# A helical minibinder against the CRISPR-associated protein Csx3

The target is Csx3 from Bacteroidota, or possibly one domain of it: MHFELKEDEKWVVIHFEGEGIILPEELRTISPPDLVKLKLSHKGVVLSGRGPVWLYSFLTHFYHPAAFIATFDTHLNKAVVTSSHVSGFSEGDILEL

The starting binder has 84 residues: SEAEEEERELERELRRLLRRLRRRARSEEERRAVVEIPEEEFVAVVLSEDGVEEAMRIAFLIEDEEDRYDLFDLIWRWWRFRRQ

Predicted complex (target, then binder):
């Protein structure tokens, strides 16, 4: 599984992509981008990529300290905020990428 | 153990940072968040199971950019430590 980052002023888009079907045991070995090392620890996170619901659940929990969490919806072509620690971003808000 | 040593190191870093934040607090909001709360209470909140939300709220109140980033980094390191 590979991760690609796209920084914005208030968030970072974390796009994940794997070759074929991801198996649950891979959760023990994947290494999502470390926002502390990248100096992005103050930003929101937008998750983007094809994957099962439990992968999104895992990544949302992994990034819980992010300023907010959003997930990208390919049909809307926009991200939806699902949780937030900061004013100005609330659950259900829509982000233009 | 290595885990116990890492936890003690994270706590020591948090206490050092808190003492620095107390010396530098300027706004009334900062003072309420870091000066007017006992050190042990602050540490207990930040390191608690549900402390991330309150700790992040406090971090965004810190006016000094470098201190703010240091607190973000400690919150994230603590979160990753707990997941192990």
């Amino acid at each position: 599984m590979h991760f690609e980052l796209k920084e914005d002023e208030k968030w970072v888009v974390i796009h994940f992509e794997g070759e074929g079907i991801i198996l649950p045991e891979e959760l023990r070995t994947i290494s999502p981008p470390d926002l502390v090392k990248l100096k992005l620890s103050h930003k929101g996170v937008v998750l983007s990529g094809r994957g099962p619901v439990w992968l999104y659940s895992f990544l949302t929990h992994f990034y819980h300290p992010a300023a907010f969490i959003a997930t990208f919806d390919t049909h809307l072509n926009k991200a939806v905020v699902t949780s937030s620690h900061v004013s100005g971003f609330s659950e259900g808000d829509i982000l233009e990428l | 153990s290595e885990a116990e040593e890492e936890e003690r190191e994270l706590e020591r870093e948090l206490r050092r940072l808190l003492r620095r934040l107390r010396r530098r607090a300027r706004s009334e909001e900062e003072r309420r968040a870091v000066v007017e709360i006992p050190e042990e209470e602050f540490v207990a909140v930040v390191l608690s199971e549900d402390g991330v939300e309150e700790a992040m709220r406090i971090a965004f109140l810190i006016e000094d950019e470098e201190d703010r980033y240091d607190l973000f980094d400690l919150i994230w390191r603590w979160w990753r430590f707990r997941r192990q």

The site on Csx3 is mostly loop, bordered by helical residues. On one side, the target's Leu35 and Val36 lie near a loop carrying Ser41 and His42. In the middle, a helix bearing His61 and Phe62 runs into a loop from His64 to Ala67, and another loop presents His85 and Val86. The binder meets this surface with two helices. Helix 4 lays Val52, Met56 and Phe60 against the His64 and His85 loops, while helix 5, from Tyr69 to Arg83, stretches from the target's His42 to its Phe62.

Nothing here is measured: the structures are computed, and every verdict on binding rests on a prediction of the interface. Each mutant is made from the best design so far, the incumbent, and compared with it.

## 1. Glutamate 53 to arginine

Changing glutamate 53 to arginine leaves the modelled interface about the same. The glutamate, on helix 4, only grazes the target's His85, and arginine brushes Ser84 and His85 just as lightly. With so little contact in this design, even a reversal of charge seems to matter little. The starting design remains the incumbent.

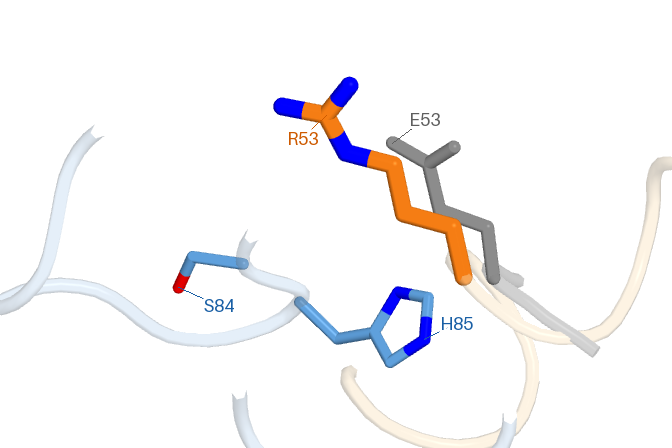
Glutamate 53 to arginine beside the target's Ser84 and His85, with the old side chain gray, the new one orange and target residues blue. The close-ups each come from a single predicted structure, whose polar contacts are dashed; a bond that most other predictions lack is treated as absent in the text.

## 2. Arginine 80 to lysine

With arginine 80 changed to lysine, the modelled interface holds steady. Either side chain reaches from helix 5 to form a salt bridge with the target's Asp34. Both are long and positively charged, which probably makes them interchangeable for this purpose. Arginine stays.

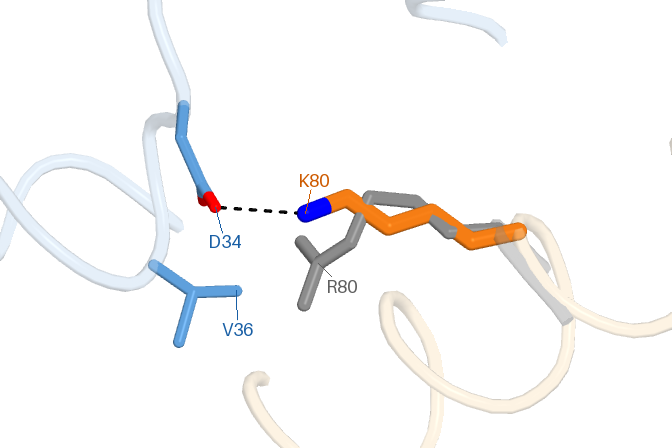
Arginine 80 to lysine, with the target's Asp34 and Val36.

## 3. Tryptophan 79 to arginine

Mutating tryptophan 79 to arginine makes the modelled interface deteriorate sharply. The tryptophan, on helix 5, rests against the target's His61, His64 and Pro65 and hydrogen-bonds to the backbone of His61 and Phe62. The mutant cannot be placed on the target with confidence. Arginine can also donate hydrogen bonds, so the likely problem is the exchange of a broad, rigid ring for a flexible, charged chain. Tryptophan is retained.

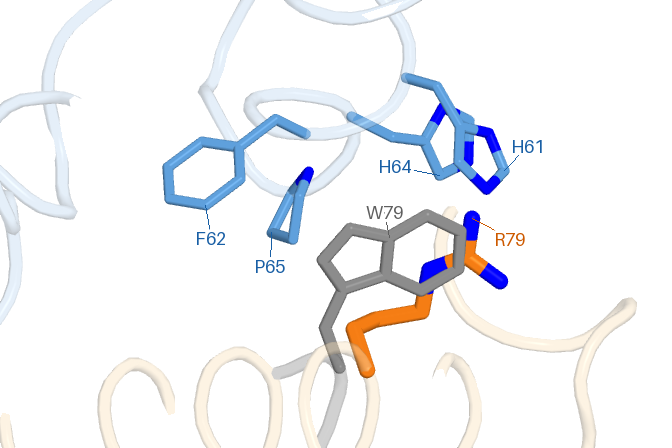
Tryptophan 79 to arginine, with the target's His61, Phe62, His64 and Pro65.

## 4. Methionine 56 to tyrosine, arginine 80 to glutamine

This mutant combines methionine 56 to tyrosine with arginine 80 to glutamine, and the modelled interface improves. On helix 4, methionine touched only the target's His85. Tyrosine lies against Ala67, His85 and Val86 and hydrogen-bonds to the backbone of Pro65 and Ala67. Loops often leave backbone groups unpaired, and a hydroxyl at the end of a ring is well suited to reaching them.

Gln80 gives up the salt bridge to the target's Asp34 and leans on Phe62 instead. Meanwhile the binder's Glu53 gains packing and a hydrogen bond with His85, and its Phe60 leaves Ala67. The tyrosine's contacts are suggestive, but the credit cannot be divided. Both mutations pass into the new incumbent.

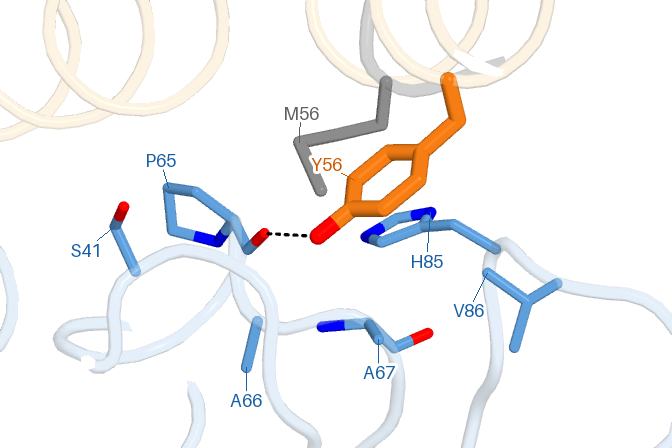
Methionine 56 to tyrosine, with target residues including Pro65, Ala67, His85 and Val86.

## 5. Tyrosine 69 to glutamine

The modelled interface is little altered by tyrosine 69 to glutamine. Early in helix 5, a ring packed against the target's His42 gives way to an amide that hydrogen-bonds to Ser41, while the binder's Phe72 loses its touch on that serine. Gain and loss appear to cancel, and the incumbent keeps tyrosine.

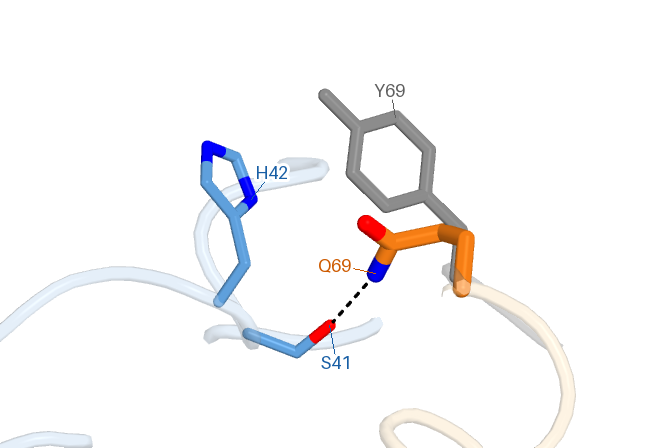
Tyrosine 69 to glutamine, next to the target's Ser41 and His42.

## 6. Tyrosine 56 to serine

When tyrosine 56 is shortened to serine, the modelled interface deteriorates. Serine still touches the target's His85 but loses Val86 and the hydrogen bonds to the Pro65 and Ala67 backbone. It has a hydroxyl, but evidently holds it too close to the helix to reach that loop. New contacts from the binder's Phe60 to Ala67 and from its Tyr69 to Lys39 do not compensate, so Tyr56 stays.

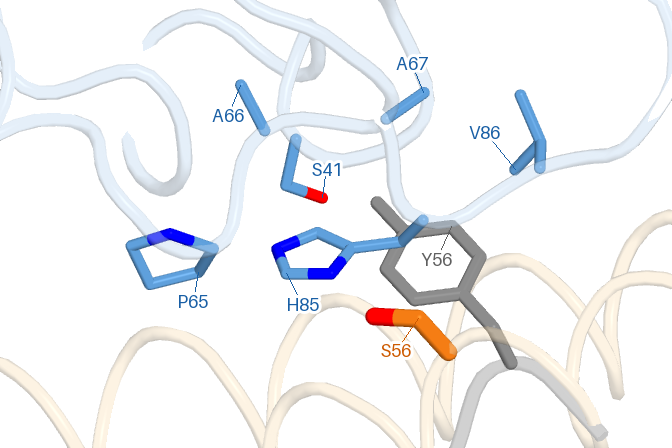
Tyrosine 56 to serine, with target residues including Pro65, Ala67, His85 and Val86.

## 7. Valine 52 to alanine

Valine 52 to alanine causes a severe deterioration of the modelled interface. In the incumbent, this helix 4 valine nestles against the target's His64, Pro65 and His85, and without it no reliable binding pose emerges. Alanine lacks only two methyl groups, but these presumably fill the space where the two target loops meet. The mutant is discarded.

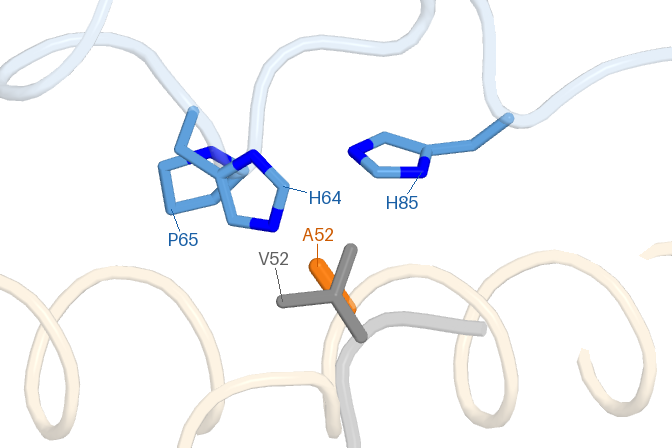
Valine 52 to alanine, among the target's His64, Pro65 and His85.

## 8. Glutamine 80 to glutamate, arginine 83 to alanine

Glutamine 80 to glutamate is paired with arginine 83 to alanine, and the modelled interface deteriorates greatly. Both original residues lie late in helix 5 against the target's Phe62, whereas the mutant's position on the target is uncertain. Alanine removes a long side chain from that ring, and glutamate may place a negative charge uncomfortably near the target's Asp34. Either or both could be responsible, and neither is kept.

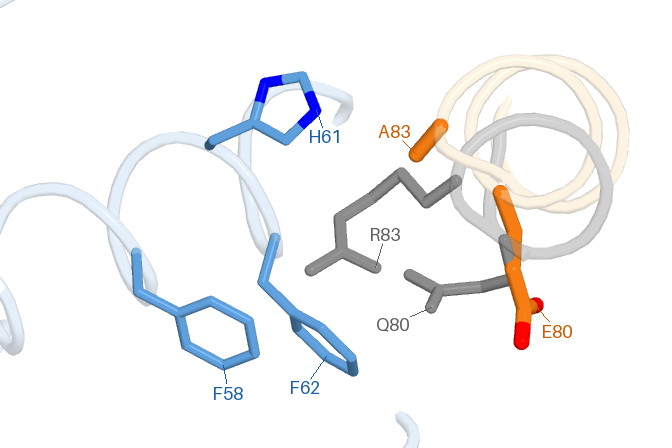
Arginine 83 to alanine and glutamine 80 to glutamate, with the target's Phe58, His61 and Phe62.

## 9. Tyrosine 56 to leucine, arginine 83 to alanine

Together, tyrosine 56 to leucine and arginine 83 to alanine make the modelled interface deteriorate. Leucine packs against the target's Pro65 and His85 but has no polar group to offer the loop backbone. Ala83 loses hold of Phe62, and the binder's Val52 slips off His85. The losses are spread over both helices, so neither mutation can be singled out. The incumbent stands.

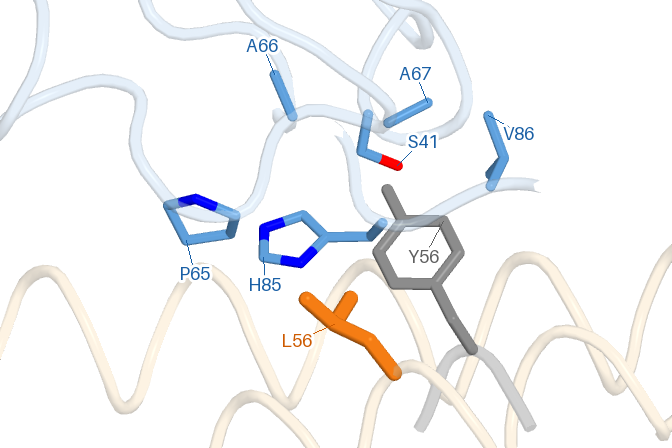
Tyrosine 56 to leucine, with target residues including Pro65, Ala67, His85 and Val86.

## 10. Tyrosine 69 to serine, aspartate 73 to tyrosine

The modelled interface deteriorates with tyrosine 69 to serine and aspartate 73 to tyrosine, one turn apart on helix 5. Ser69 no longer reaches the target's His42. Tyr73 keeps the aspartate's contact with Val36 but not its hydrogen bond to Ser41. The pair plausibly loosens the binder's hold on this loop, and both mutations are dropped.

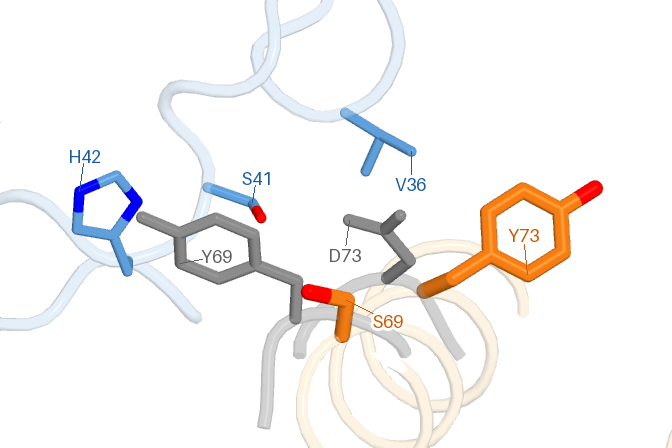
Aspartate 73 to tyrosine and tyrosine 69 to serine, with the target's Val36, Ser41 and His42.

## 11. Phenylalanine 72 to tyrosine

Phenylalanine 72 to tyrosine improves the modelled interface. Both rings extend from helix 5 to the target's Ser41 and His42, and the added hydroxyl shows no new hydrogen bond. Elsewhere, the binder's Glu53 stops packing against His85 and its Phe60 withdraws from Val86. These contacts do not account for the gain, but the mutant becomes the incumbent.

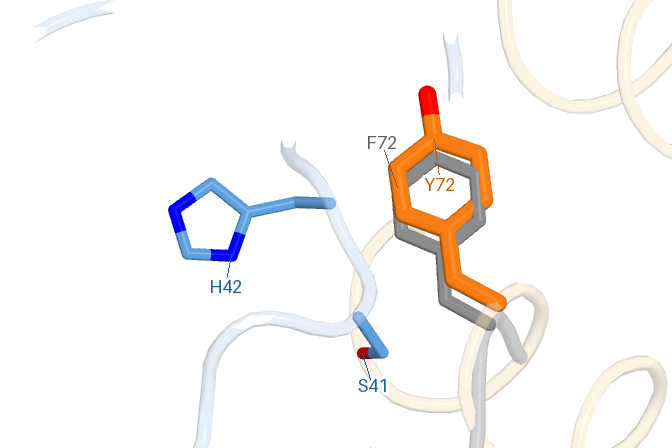
Phenylalanine 72 to tyrosine, beside the target's Ser41 and His42.

## 12. Phenylalanine 60 to glutamine, tryptophan 76 to histidine

With phenylalanine 60 to glutamine and tryptophan 76 to histidine, the modelled interface improves. Phe60, on helix 4, has by now no lasting contact with the target, and glutamine only skims His85.

Position 76 sits in the middle of helix 5. Histidine gives up the tryptophan's contacts with the target's Tyr63 and Ala66, but keeps those with Leu35, Val36, Ser41 and Pro65. It also preserves the hydrogen bond to the Ser41 backbone and adds one to the Pro65 backbone, although the binder's Trp79 loses its bond to Phe62. With a nitrogen on each side of its ring, histidine can bridge the two loops. That may explain the gain, though removing an idle hydrophobic ring at 60 could also help. Both mutations are carried forward.

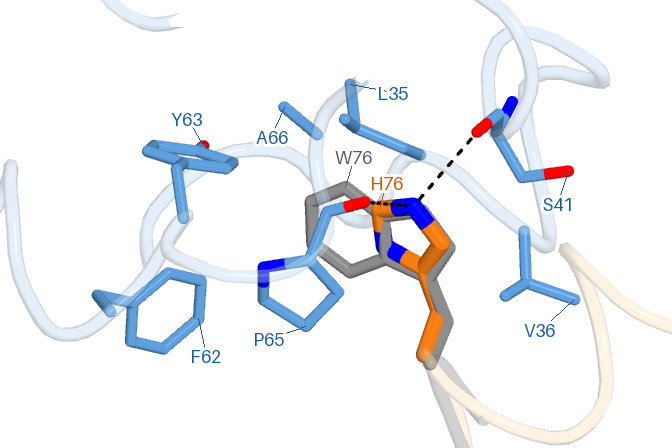
Tryptophan 76 to histidine, with target residues including Leu35, Val36, Ser41 and Pro65.

## 13. Tyrosine 56 to glutamine

Tyrosine 56 to glutamine makes no clear difference to the modelled interface. Glutamine retains a hydrogen bond to the target's Pro65 backbone and contact with His85, while losing Ala67 and Val86. The binder's Gln60 takes over Val86 and bonds to the His85 backbone. Its Trp79 regains the bond to the Phe62 backbone, and its His76 loses the one to Pro65.

Unlike serine, glutamine is long enough to carry a polar group to the loop, and its neighbour seems to make up for the missing ring. Tyrosine remains in the incumbent.

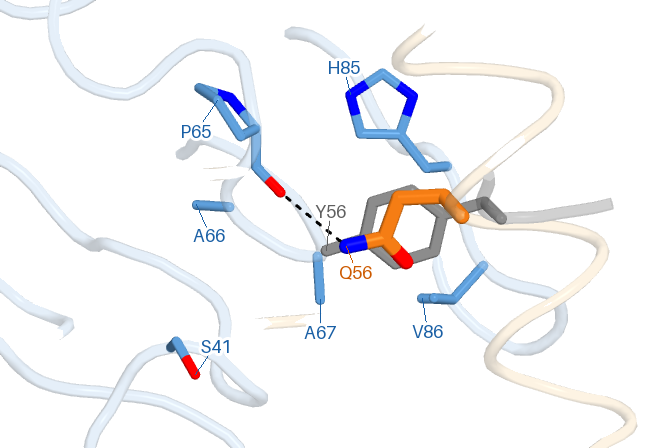
Tyrosine 56 to glutamine, with target residues including Pro65, Ala67, His85 and Val86.

## 14. Tyrosine 56 to aspartate, tyrosine 72 to alanine

Combining tyrosine 56 to aspartate with tyrosine 72 to alanine makes the modelled interface deteriorate steeply. No trustworthy pose is found, so the explanation must come from what is removed: Tyr56's hold on the target's Pro65 and His85 loops, and Tyr72's packing against Ser41 and His42. Aspartate is short and cannot ordinarily donate a hydrogen bond to a backbone carbonyl, while alanine offers little surface. Their separate costs are unknown, and the incumbent is unchanged.

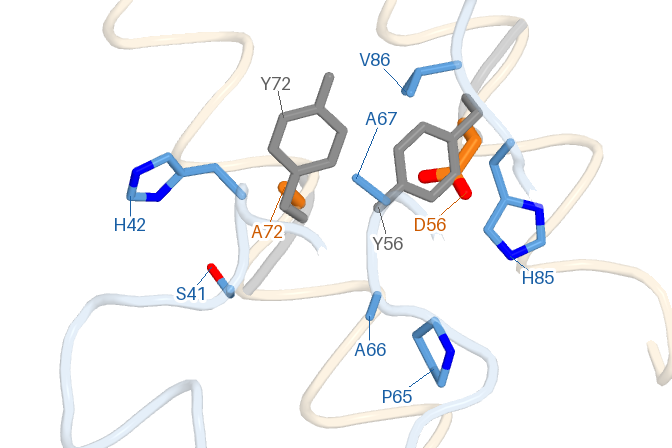
Tyrosine 56 to aspartate and tyrosine 72 to alanine, overlaid on the incumbent's pose, with target residues including Ser41, His42, Pro65 and His85.

## 15. Glutamate 53 to leucine

The modelled interface deteriorates when glutamate 53 becomes leucine. The glutamate now hydrogen-bonds to the target's His85, and leucine makes no persistent contact in its place. Arginine was tolerated here before that bond existed, which suggests that the value of a position can change with its neighbours. Leucine may also be a poor fit for an exposed spot that suits polar residues. Glutamate is retained.

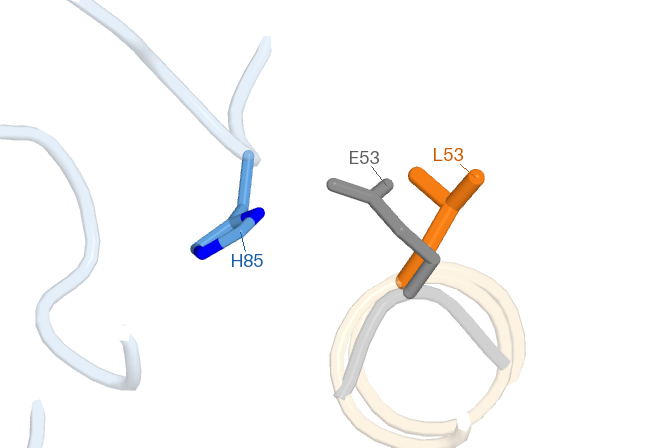
Glutamate 53 to leucine, next to the target's His85.

## 16. Tyrosine 56 to phenylalanine, glutamine 60 to serine

Tyrosine 56 to phenylalanine, along with glutamine 60 to serine, brings a large deterioration in the modelled interface. Phenylalanine packs well, against the target's Pro65, Ala67, His85 and Val86, but cannot hydrogen-bond to the loop backbone. Serine loses the glutamine's faint contact with His85. The missing hydroxyl is the likelier cause and fits the other substitutions at 56, although this double mutant does not isolate it. Neither mutation is adopted.

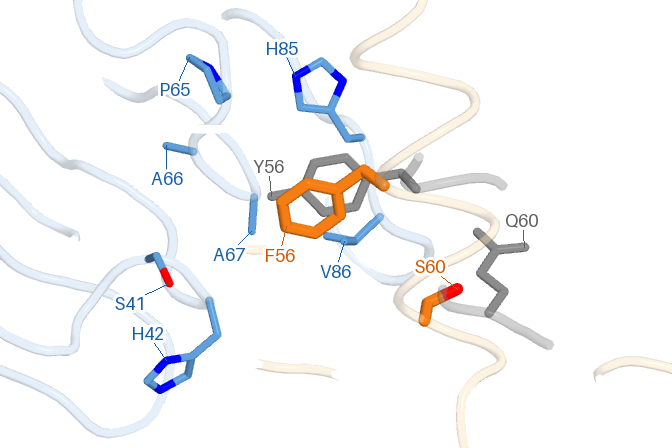
Tyrosine 56 to phenylalanine and glutamine 60 to serine, with target residues including Pro65, Ala67, His85 and Val86.

## 17. Arginine 83 to asparagine

After arginine 83 to asparagine, the modelled interface is much as before. Packing against the target's Phe62 is exchanged for a hydrogen bond to His61. The end of helix 5 apparently needs no positive charge here and can engage the target helix in either way. The incumbent keeps arginine.

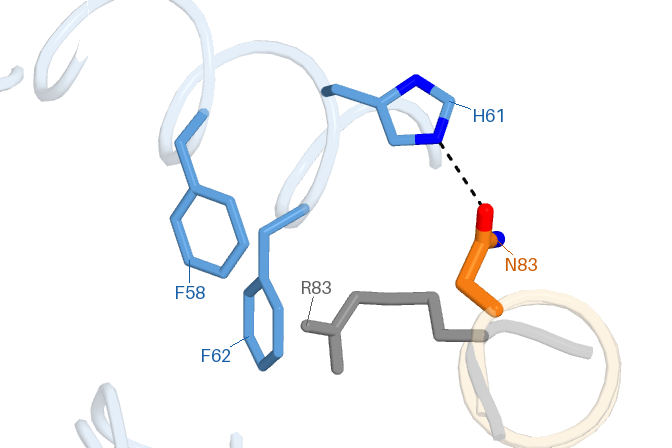
Arginine 83 to asparagine, with the target's Phe58, His61 and Phe62.

## 18. Tyrosine 72 to leucine

Changing tyrosine 72 to leucine improves the modelled interface. Leucine stays against the target's His42 and lets go of Ser41. Two turns along the helix, the binder's Gln80, which has come to hydrogen-bond with the target's Asp34, now moves to Phe62, packing against it and bonding to its backbone.

Helix 5 may be seating itself a little differently. Still, since tyrosine outperforms phenylalanine and leucine outperforms tyrosine, no simple rule of size or polarity explains this position. The leucine mutant takes over as incumbent.

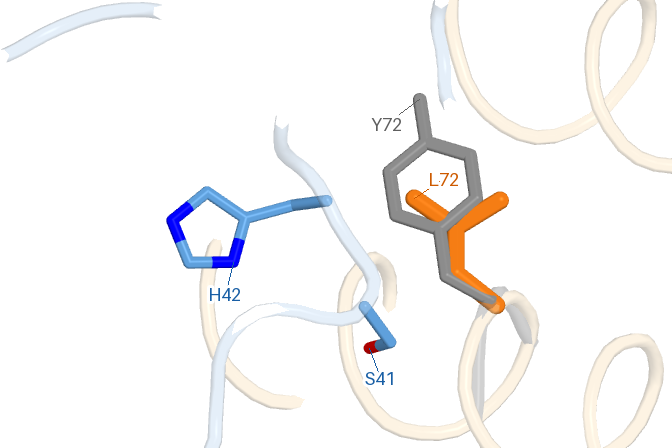
Tyrosine 72 to leucine, beside the target's Ser41 and His42.

## 19. Tryptophan 79 to tyrosine

Tryptophan 79 to tyrosine leaves the modelled interface essentially level. Tyrosine preserves the packing against the target's His64 and Pro65 and the hydrogen bond to the His61 backbone, and it trades packing on His61 for a bond to that side chain. Set beside the arginine mutant, this suggests that the position calls for an aromatic ring bearing a hydrogen-bond donor. Tryptophan stays.

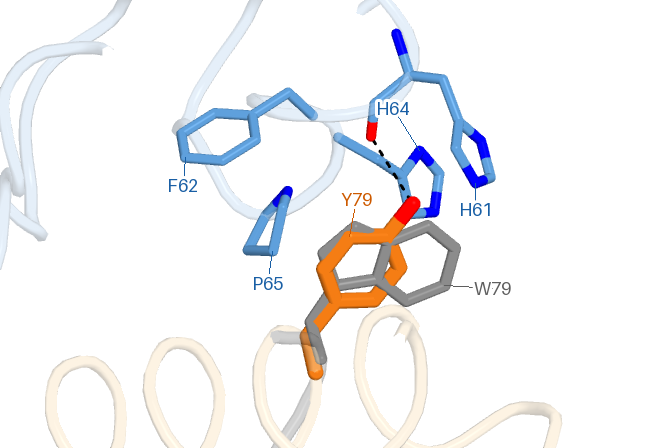
Tryptophan 79 to tyrosine, with the target's His61, Phe62, His64 and Pro65.

## The resulting design

The best design is the incumbent established by mutant 18: SEAEEEERELERELRRLLRRLRRRARSEEERRAVVEIPEEEFVAVVLSEDGVEEAYRIAQLIEDEEDRYDLLDLIHRWWQFRRQ

It differs from the start by Tyr56, Gln60, Leu72, His76 and Gln80. Its interface is predicted with confidence and is computed to be far better than the original.

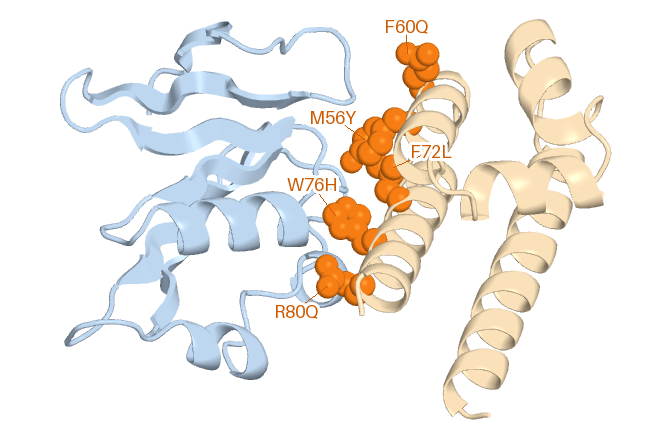
The final complex, with Csx3 pale blue, the binder pale orange and the side chains that differ from the start as orange spheres.

## What Csx3 asks of a binder

The predictions favor side chains that pack against this target's loops while hydrogen-bonding to their exposed backbone. On the binder's helix 4, that means a long polar residue at 56 that reaches the target's Pro65 backbone: tyrosine, or glutamine with Gln60 beside it. Val52 fills the junction of the target's His64, Pro65 and His85, and Glu53 bonds to His85. Position 60 need not be hydrophobic.

On helix 5, the predictions favor an aromatic donor at 79, either tryptophan or tyrosine, against the target's His61, His64 and Pro65. Histidine at 76, tested only alongside Gln60, links the Ser41 and Pro65 backbones. Leucine is the best residue tried at 72, against the target's His42, and is flanked by Asp73 bonding to Ser41 and by tyrosine or glutamine at 69. Gln80, with arginine or asparagine at 83, engages the target's His61 and Phe62, and a salt bridge to Asp34 appears dispensable.

The models disfavor alanine at 52, leucine at 53, serine at 56 and arginine at 79. Evidence from double mutants, which is less direct, also counts against a nonpolar or acidic residue at 56, serine at 69 with tyrosine at 73, glutamate at 80, and alanine at 72 or 83.